# Shaping a minibinder against 3-hydroxylacyl-ACP dehydratase

The target is 3-hydroxylacyl-ACP dehydratase from Ottowia.

Target sequence: MNHPETSSAWPGVAGQGHDWIAARVPHQGTMCLLDRVLNASPDAIRCAATSHRAAHHPMRQHGRLGAACGVEYAAQAMALHGALQAEQRGLPRPRRGLLVSVRGVTLHVARLDDVAGEITVMAQCEAESVDLCQYAFALHAGERPLVEGRATVMLDVSGPDSP

Starting binder sequence: EVVIEITADRRRRDDGTIKIDIDFTFFDDEPDDDFYPIVLVDDDDELFVFFRLRNNPRRVFFDLEKRGAPNTFRLNDDGDFELVRRV

Predicted complex (target, then binder):
């Protein structure tokens, strides 16, 4: 007997495309690296991207897109997840998110620009406080691992006493 | 004024994978509302930070020692990060 999925995915989010994502994050134009949402829930988000193949990717150096750029892909997925969490809670979107650390980042490949097909970007929230979120993240092409690690993001939410 | 201190460690593992740990220490008294993306490129021993003011990404290249002292950058009035010399 097949078990139904037990995740509590947010309805109406899966399948949303690049413009929908760009409206919810500050990244615009070619700096918005994600193509669409695959799944999103209170504790995790998965997105798909093909921008790593683009010759004019803004983060290419010497004709290559280095695998450490996977951290930026993950950061954008985390920013989108944070915006969606605020929306679901009826809270204002955070004014900004700051990446304060990445740890255990493992590069399984040297570069992303030659990875065929679509990549998936997953971020899973492992700990949350008022102004900090810790995520585990991973990028894959199919079952092939590309980049993984953990990140801590500090959310800046304006209060009445903030300047 | 915004100042960012970056400490990075990059090492090759025995299995051929590369491990990276980075800490960003953010010293600020009122940064803008926009994201300041901090992005790493780790090919050929170059490490650089992109920053974005609104829709204009800019690249700043700086050479970080793999196990060296922290590198400190200040956001200037033109929206560029400058290396700050330590006292």

All structures and outcomes here are computed predictions, and none has been measured in an experiment.

## The second strand and its neighboring loops

Round 1 tries D33K + E46H, and predicted affinity is about unchanged. The binder's D33 forms a salt bridge with target R95, whereas lysine, now matching the charge of the nearby arginines, only grazes target R96. Position 46 makes no lasting contact either way. The loop's salt bridge seems dispensable, and the starting design remains the current lead.

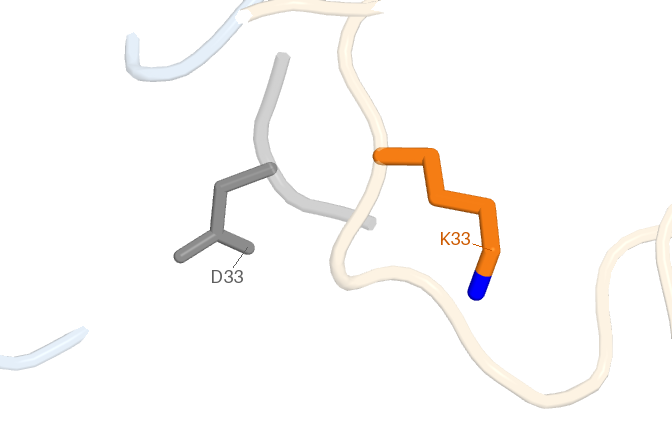
D33K, with the old binder laid onto the new pose, the old side chain gray and the new one orange; target residues, blue in these close-ups, are too distant to appear. These views use one predicted model apiece and draw its polar contacts as dashes; some don't hold up in repeat predictions, and the text doesn't count them.

In round 2, K19T + F26Y ranks higher and becomes the current lead. The binder's F26 rests against target L98. Tyrosine keeps that contact, reaches target L99 and hydrogen bonds to its backbone. Meanwhile, binder position 19 gives up its hydrogen bond to target T106 and settles against target G104. A ring that also offers a polar group is a plausible source of the gain, though the two mutations are not tested separately.

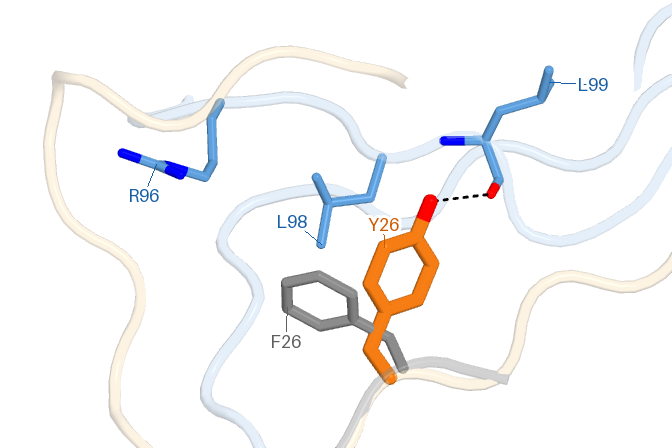
F26Y beside target R96, L98 and L99.

R13E + D32E, in round 3, is predicted to be harmless but no help. The binder's R13 only brushes target T106, and neither new glutamate engages the target. Contacts shift a little elsewhere, without apparent consequence, and the current lead stays.

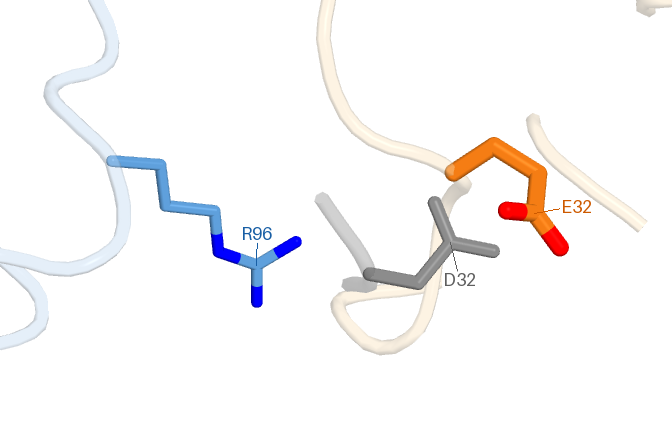
D32E near target R96.

Round 4 brings F24L + D42M, a poorer predicted binder that is set aside. The binder's F24 pairs its backbone with target V100 while its ring covers target V100 and L99. Leucine preserves the pairing but no longer reaches L99. Position 42 has no consistent contact before or after in this model, so the lost ring is the more visible explanation.

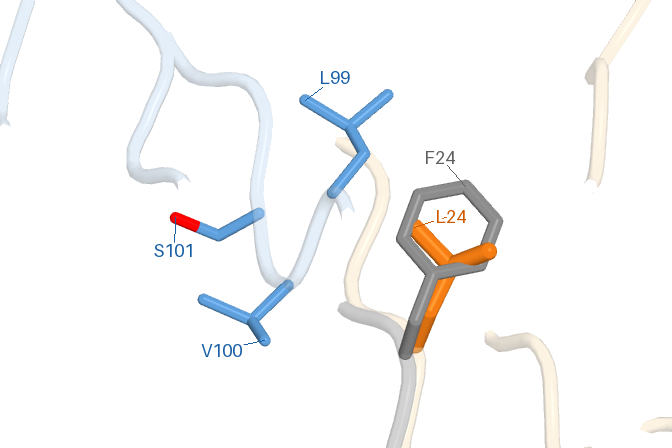
F24L with target L99, V100 and S101.

With I20D + Y26L in round 5, predicted affinity is lower, and neither mutation is kept. Aspartate at binder position 20 still pairs with the target's backbone, but it loses isoleucine's contact with target L107 and puts a charge by a greasy surface. Leucine at 26 retains target L98 but loses both the packing and the hydrogen bond at L99. Either could account for the drop.

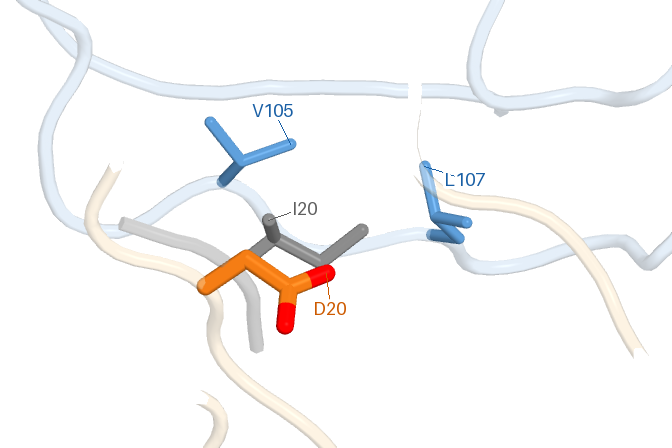
I20D next to target V105 and L107.

Round 6, Y26S + F35Y, also ranks below the current lead and is dropped. Serine has a hydroxyl, as tyrosine does, but on a much shorter side chain, and binder position 26 loses its hold on target L98 and L99. Tyrosine at 35 also loses the contact phenylalanine has with target L98. A hydroxyl at 26 probably needs a ring to carry it into place.

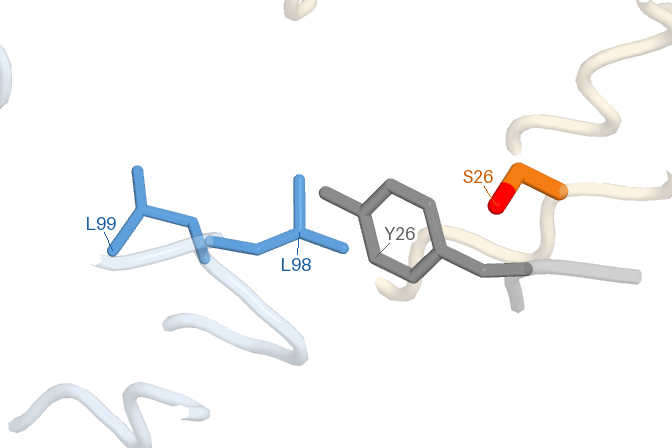
Y26S with target L98 and L99.

For round 7, Y26W + E30D leaves predicted affinity roughly level. Tryptophan lies against target L98 and keeps the hydrogen bond to the L99 backbone, though it packs less with that residue. Binder position 30 stays clear of the target. Together, the variants at 26 suggest a preference for an aromatic ring that can donate a hydrogen bond. The current lead keeps its tyrosine.

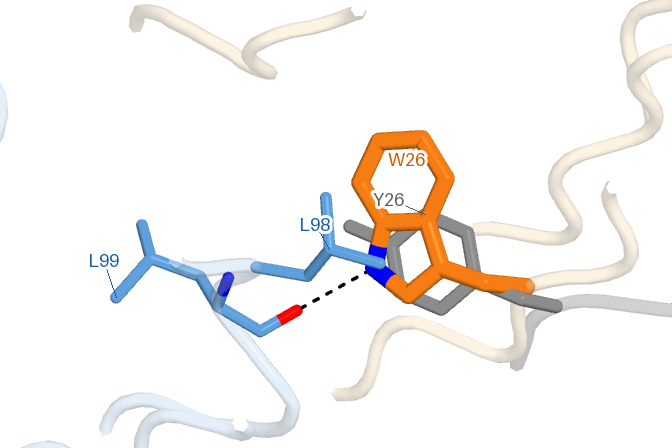
Y26W alongside target L98 and L99.

## The fourth strand and the target's loops

P31D + R52Y is predicted to be helpful in round 8, and both mutations carry forward. The binder's R52 touches target M31. Tyrosine holds that contact, adds target H27 and hydrogen bonds to the backbone of target Q28, so its flat ring and polar tip both find partners. Binder position 31 merely skims the target, at R96 before and R95 after, although an acid may suit those arginines. The contacts point mainly to Y52, without isolating it.

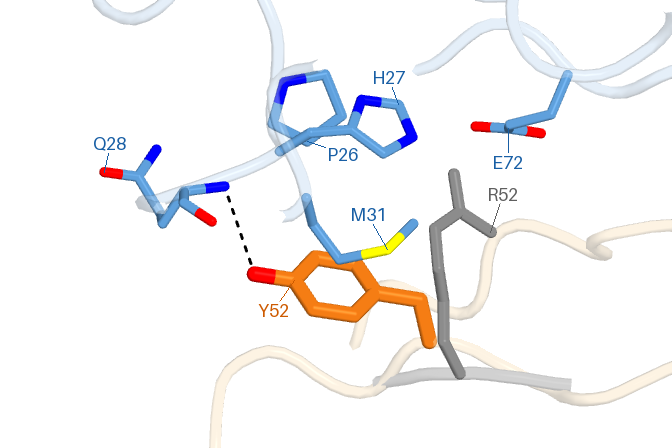
R52Y among target P26, H27, Q28, M31 and E72.

Round 9 tests E46K + F48Q, and the result is a better predicted binder that takes over as the current lead. The binder's F48 makes only glancing contact with target Q61, whereas glutamine hydrogen bonds to it. An amide likely suits this polar neighbor better than a poorly engaged ring does. K46 finds no regular partner, though a longer-range effect of reversing its charge is possible.

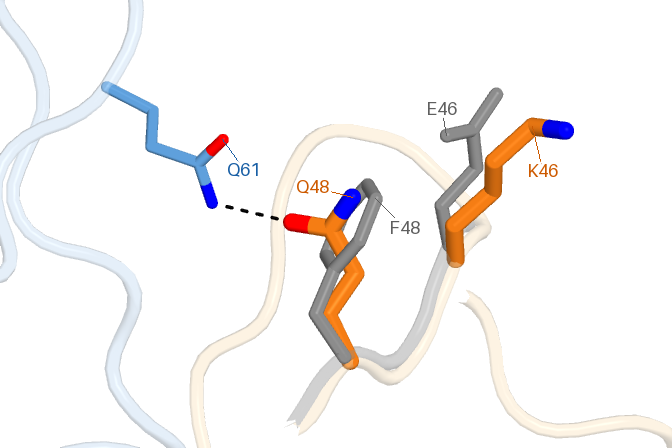
F48Q and E46K, shown with target Q61.

## The strand pairing and the surfaces beside it

In round 10, D23W + F24V + R59W ranks far lower and is discarded. The binder's D23 trades its salt bridge with target R103 for tryptophan packing against S101 and R103. Valine at 24 keeps its hold on target V100 but loses L99 and S101. Tryptophan at 59 spreads from target P58 onto M31, M59 and E72. The added bulk evidently does not compensate, perhaps because both a charge pair and the ring at 24 are gone.

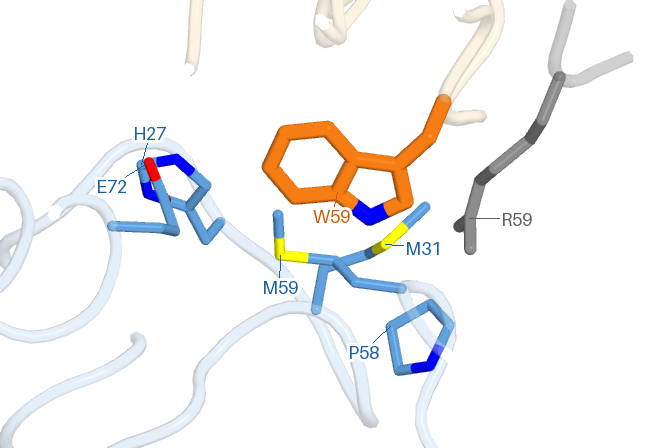
R59W amid target H27, M31, P58, M59 and E72.

Predicted affinity falls sharply with round 11's I18Y + F35E + L47Y, so the current lead stands. The binder's I18 pairs its backbone with target L107 and nestles against its side chain. Tyrosine loses both interactions, suggesting that this end of the strand loosens. Glutamate at 35 keeps target P26 but loses the ring's contact with R96, despite the favorable charge. Binder position 47 remains at the fringe of target A68.

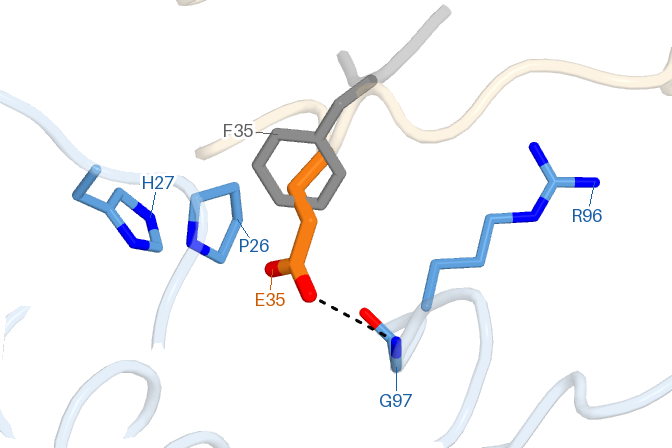
F35E with target P26, H27, R96 and G97.

Round 12 combines I20L + I22V + P37V, which ranks higher, and all three enter the current lead. The binder's L20 keeps isoleucine's contacts with target V105 and L107. V22 stays paired and packed with target V102 but drops a backbone hydrogen bond to R103. V37 touches target H27 less than proline does, and binder Y36 gains a backbone hydrogen bond to target R96. These contacts do not clearly explain the gain. Replacing proline may let the third strand sit more comfortably, since proline has no backbone NH to offer.

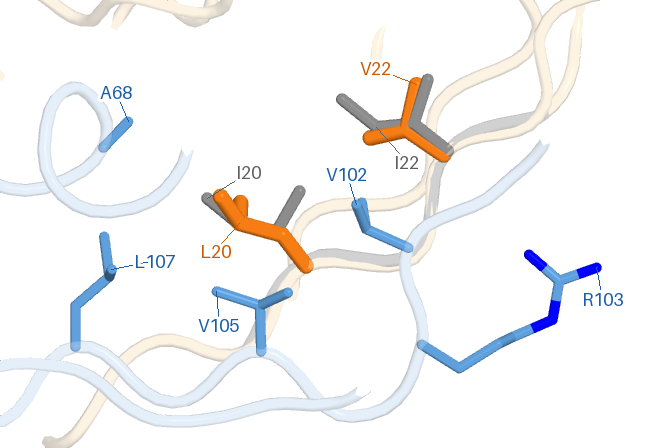
I20L and I22V with target A68, V102, R103, V105 and L107.

V22I + V39A, in round 13, is predicted to be harmful and is not adopted. Isoleucine restores the binder's backbone hydrogen bond to target R103, which is not enough to rescue the pair. Alanine at 39 still meets target M59 and E72, but with less side chain to fill the space. Elsewhere, binder Y36 loses its bond to target R96, and Y52 slips off target H27. A looser fit around position 39 is one possible cause.

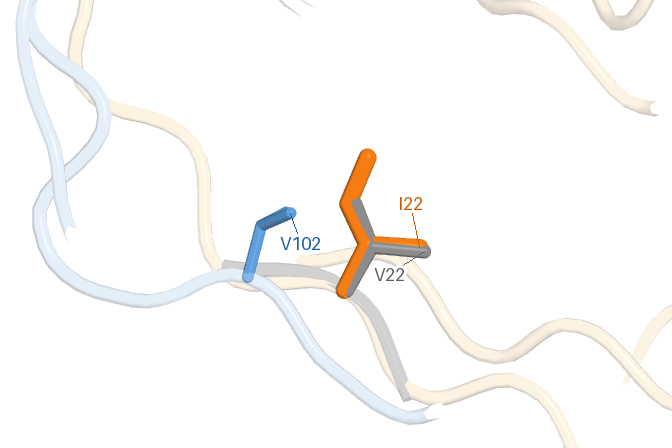
V22I against target V102.

Round 14 introduces D23I + P57V + R59V and yields a poorer predicted binder, which is left behind. Isoleucine at 23 forfeits the salt bridge to target R103. Valine at 59 loses arginine's contact with target P58 and the hydrogen bond to its backbone, while binder position 57 is disengaged before and after. As in round 10, D23 and R59 go together, so their separate contributions remain unknown.

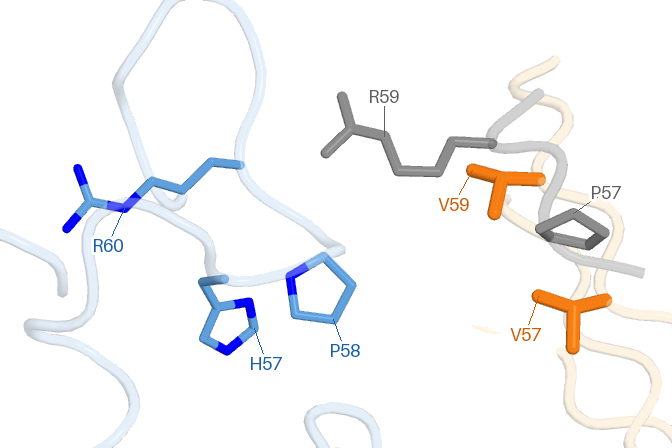
R59V and P57V near target H57, P58 and R60.

## The third strand and the interface rim

The ranking is lower for round 15, F24M + V39F, and the current lead is retained. Methionine at 24 keeps the backbone pairing and reaches target L99, but no longer packs with V100. None of the replacements tried covers both as phenylalanine does. The ring at 39 adds target M31, yet binder V41 loses target M59, and binder F35 and Y36 lose interactions with target R96. It may be crowding its strand out of position.

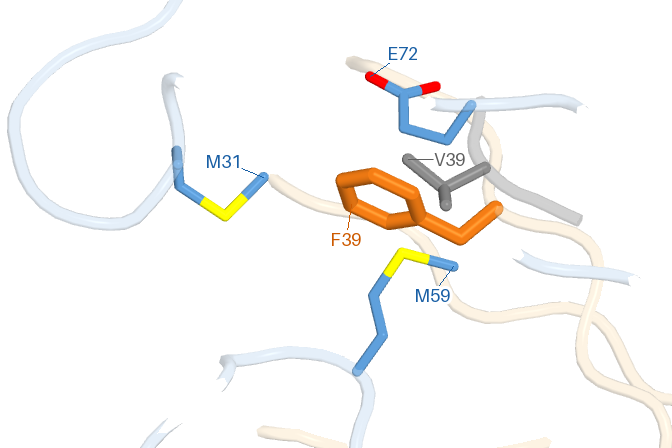
V39F with target M31, M59 and E72.

In round 16, L40A + D42V gives much lower predicted affinity and is rejected. In the current lead, binder D42 sits against target G66 and A68 and hydrogen bonds to the backbone of A67 and A68. This resembles an aspartate capping the start of a helix, which valine cannot do. The role is absent from the earlier model in round 4, so it may depend on the surrounding design. Alanine at 40 also gives up leucine's light contacts with target V71 and V102, and may weaken the binder's own packing.

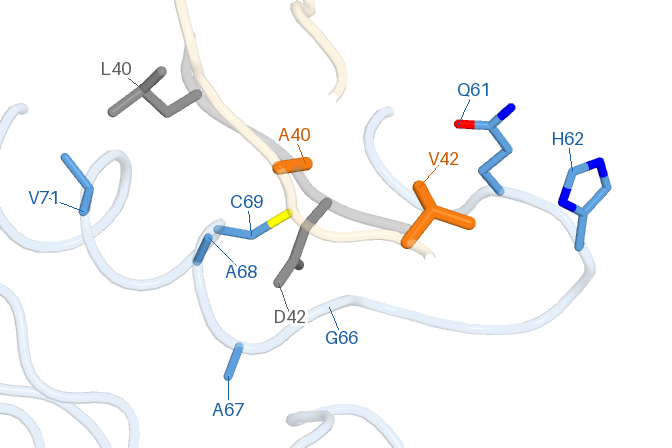
D42V and L40A with target Q61, H62, G66, A67, A68, C69 and V71.

Round 17 tries T17I + D29L, which ranks lower and is not kept. Binder position 17 only skirts target T106, L107 and H108 with either side chain. Leucine at 29 replaces a salt bridge to target R96 with packing against R96 and L98, and binder Y36 loses its own hold on R96. This basic patch seems to suit an acid better than a greasy side chain.

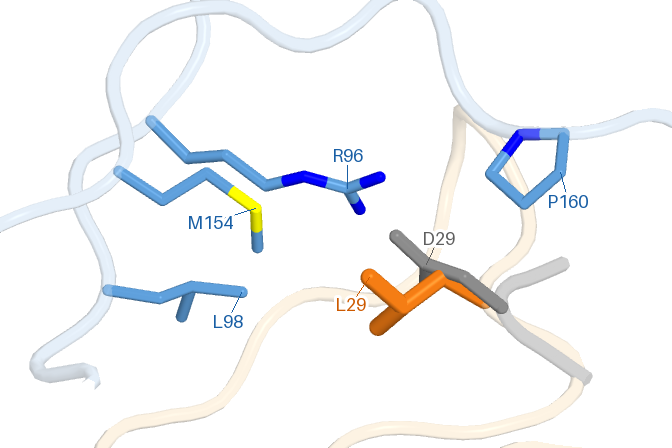
D29L near target R96, L98, M154 and P160.

## What this target wants from a binder

The best design overall comes from round 12 and ranks far above the start, with a confidently predicted interface. It carries K19T + I20L + I22V + F26Y + P31D + P37V + E46K + F48Q + R52Y.

Final binder sequence: EVVIEITADRRRRDDGTITLDVDFTYFDDEDDDDFYVIVLVDDDDKLQVFFYLRNNPRRVFFDLEKRGAPNTFRLNDDGDFELVRRV

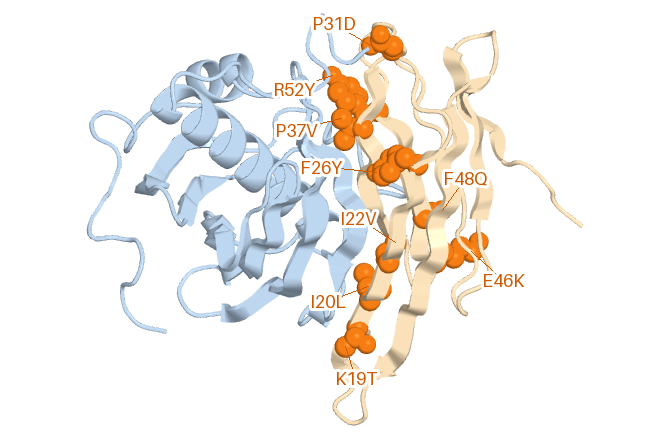
The final complex, with the target pale blue, the binder pale orange and side chains that differ from the start as orange spheres.

The predictions favor a binder strand that pairs with the target's backbone at L107, V105, V102 and V100. Binder positions 18, 20 and 22 carry aliphatic side chains against that hydrophobic edge, followed by phenylalanine at 24. Position 26 does best with tyrosine or tryptophan, covering target L98 and hydrogen bonding to L99.

Around that strand, the favored design places acids at 23 and 29 opposite target R103 and R96, and aspartate at 42 against the backbone of target A67 and A68. Binder F35 lies on target P26 and R96, and a mid-sized V39 meets target M59 and E72. Binder Q48, Y52 and R59 supply hydrogen bonds to target Q61, Q28 and P58, respectively.

Since the mutations come in groups, these preferences are inferences. The predictions discourage a bulky ring at 18, a charge at 20, losing the rings at 24 and 26, replacing F35, shrinking or enlarging V39, and exchanging the engaged aspartates at 23, 29 and 42 for hydrophobic residues. They favor side chains that match the local shape and polarity over those that simply touch more of the target.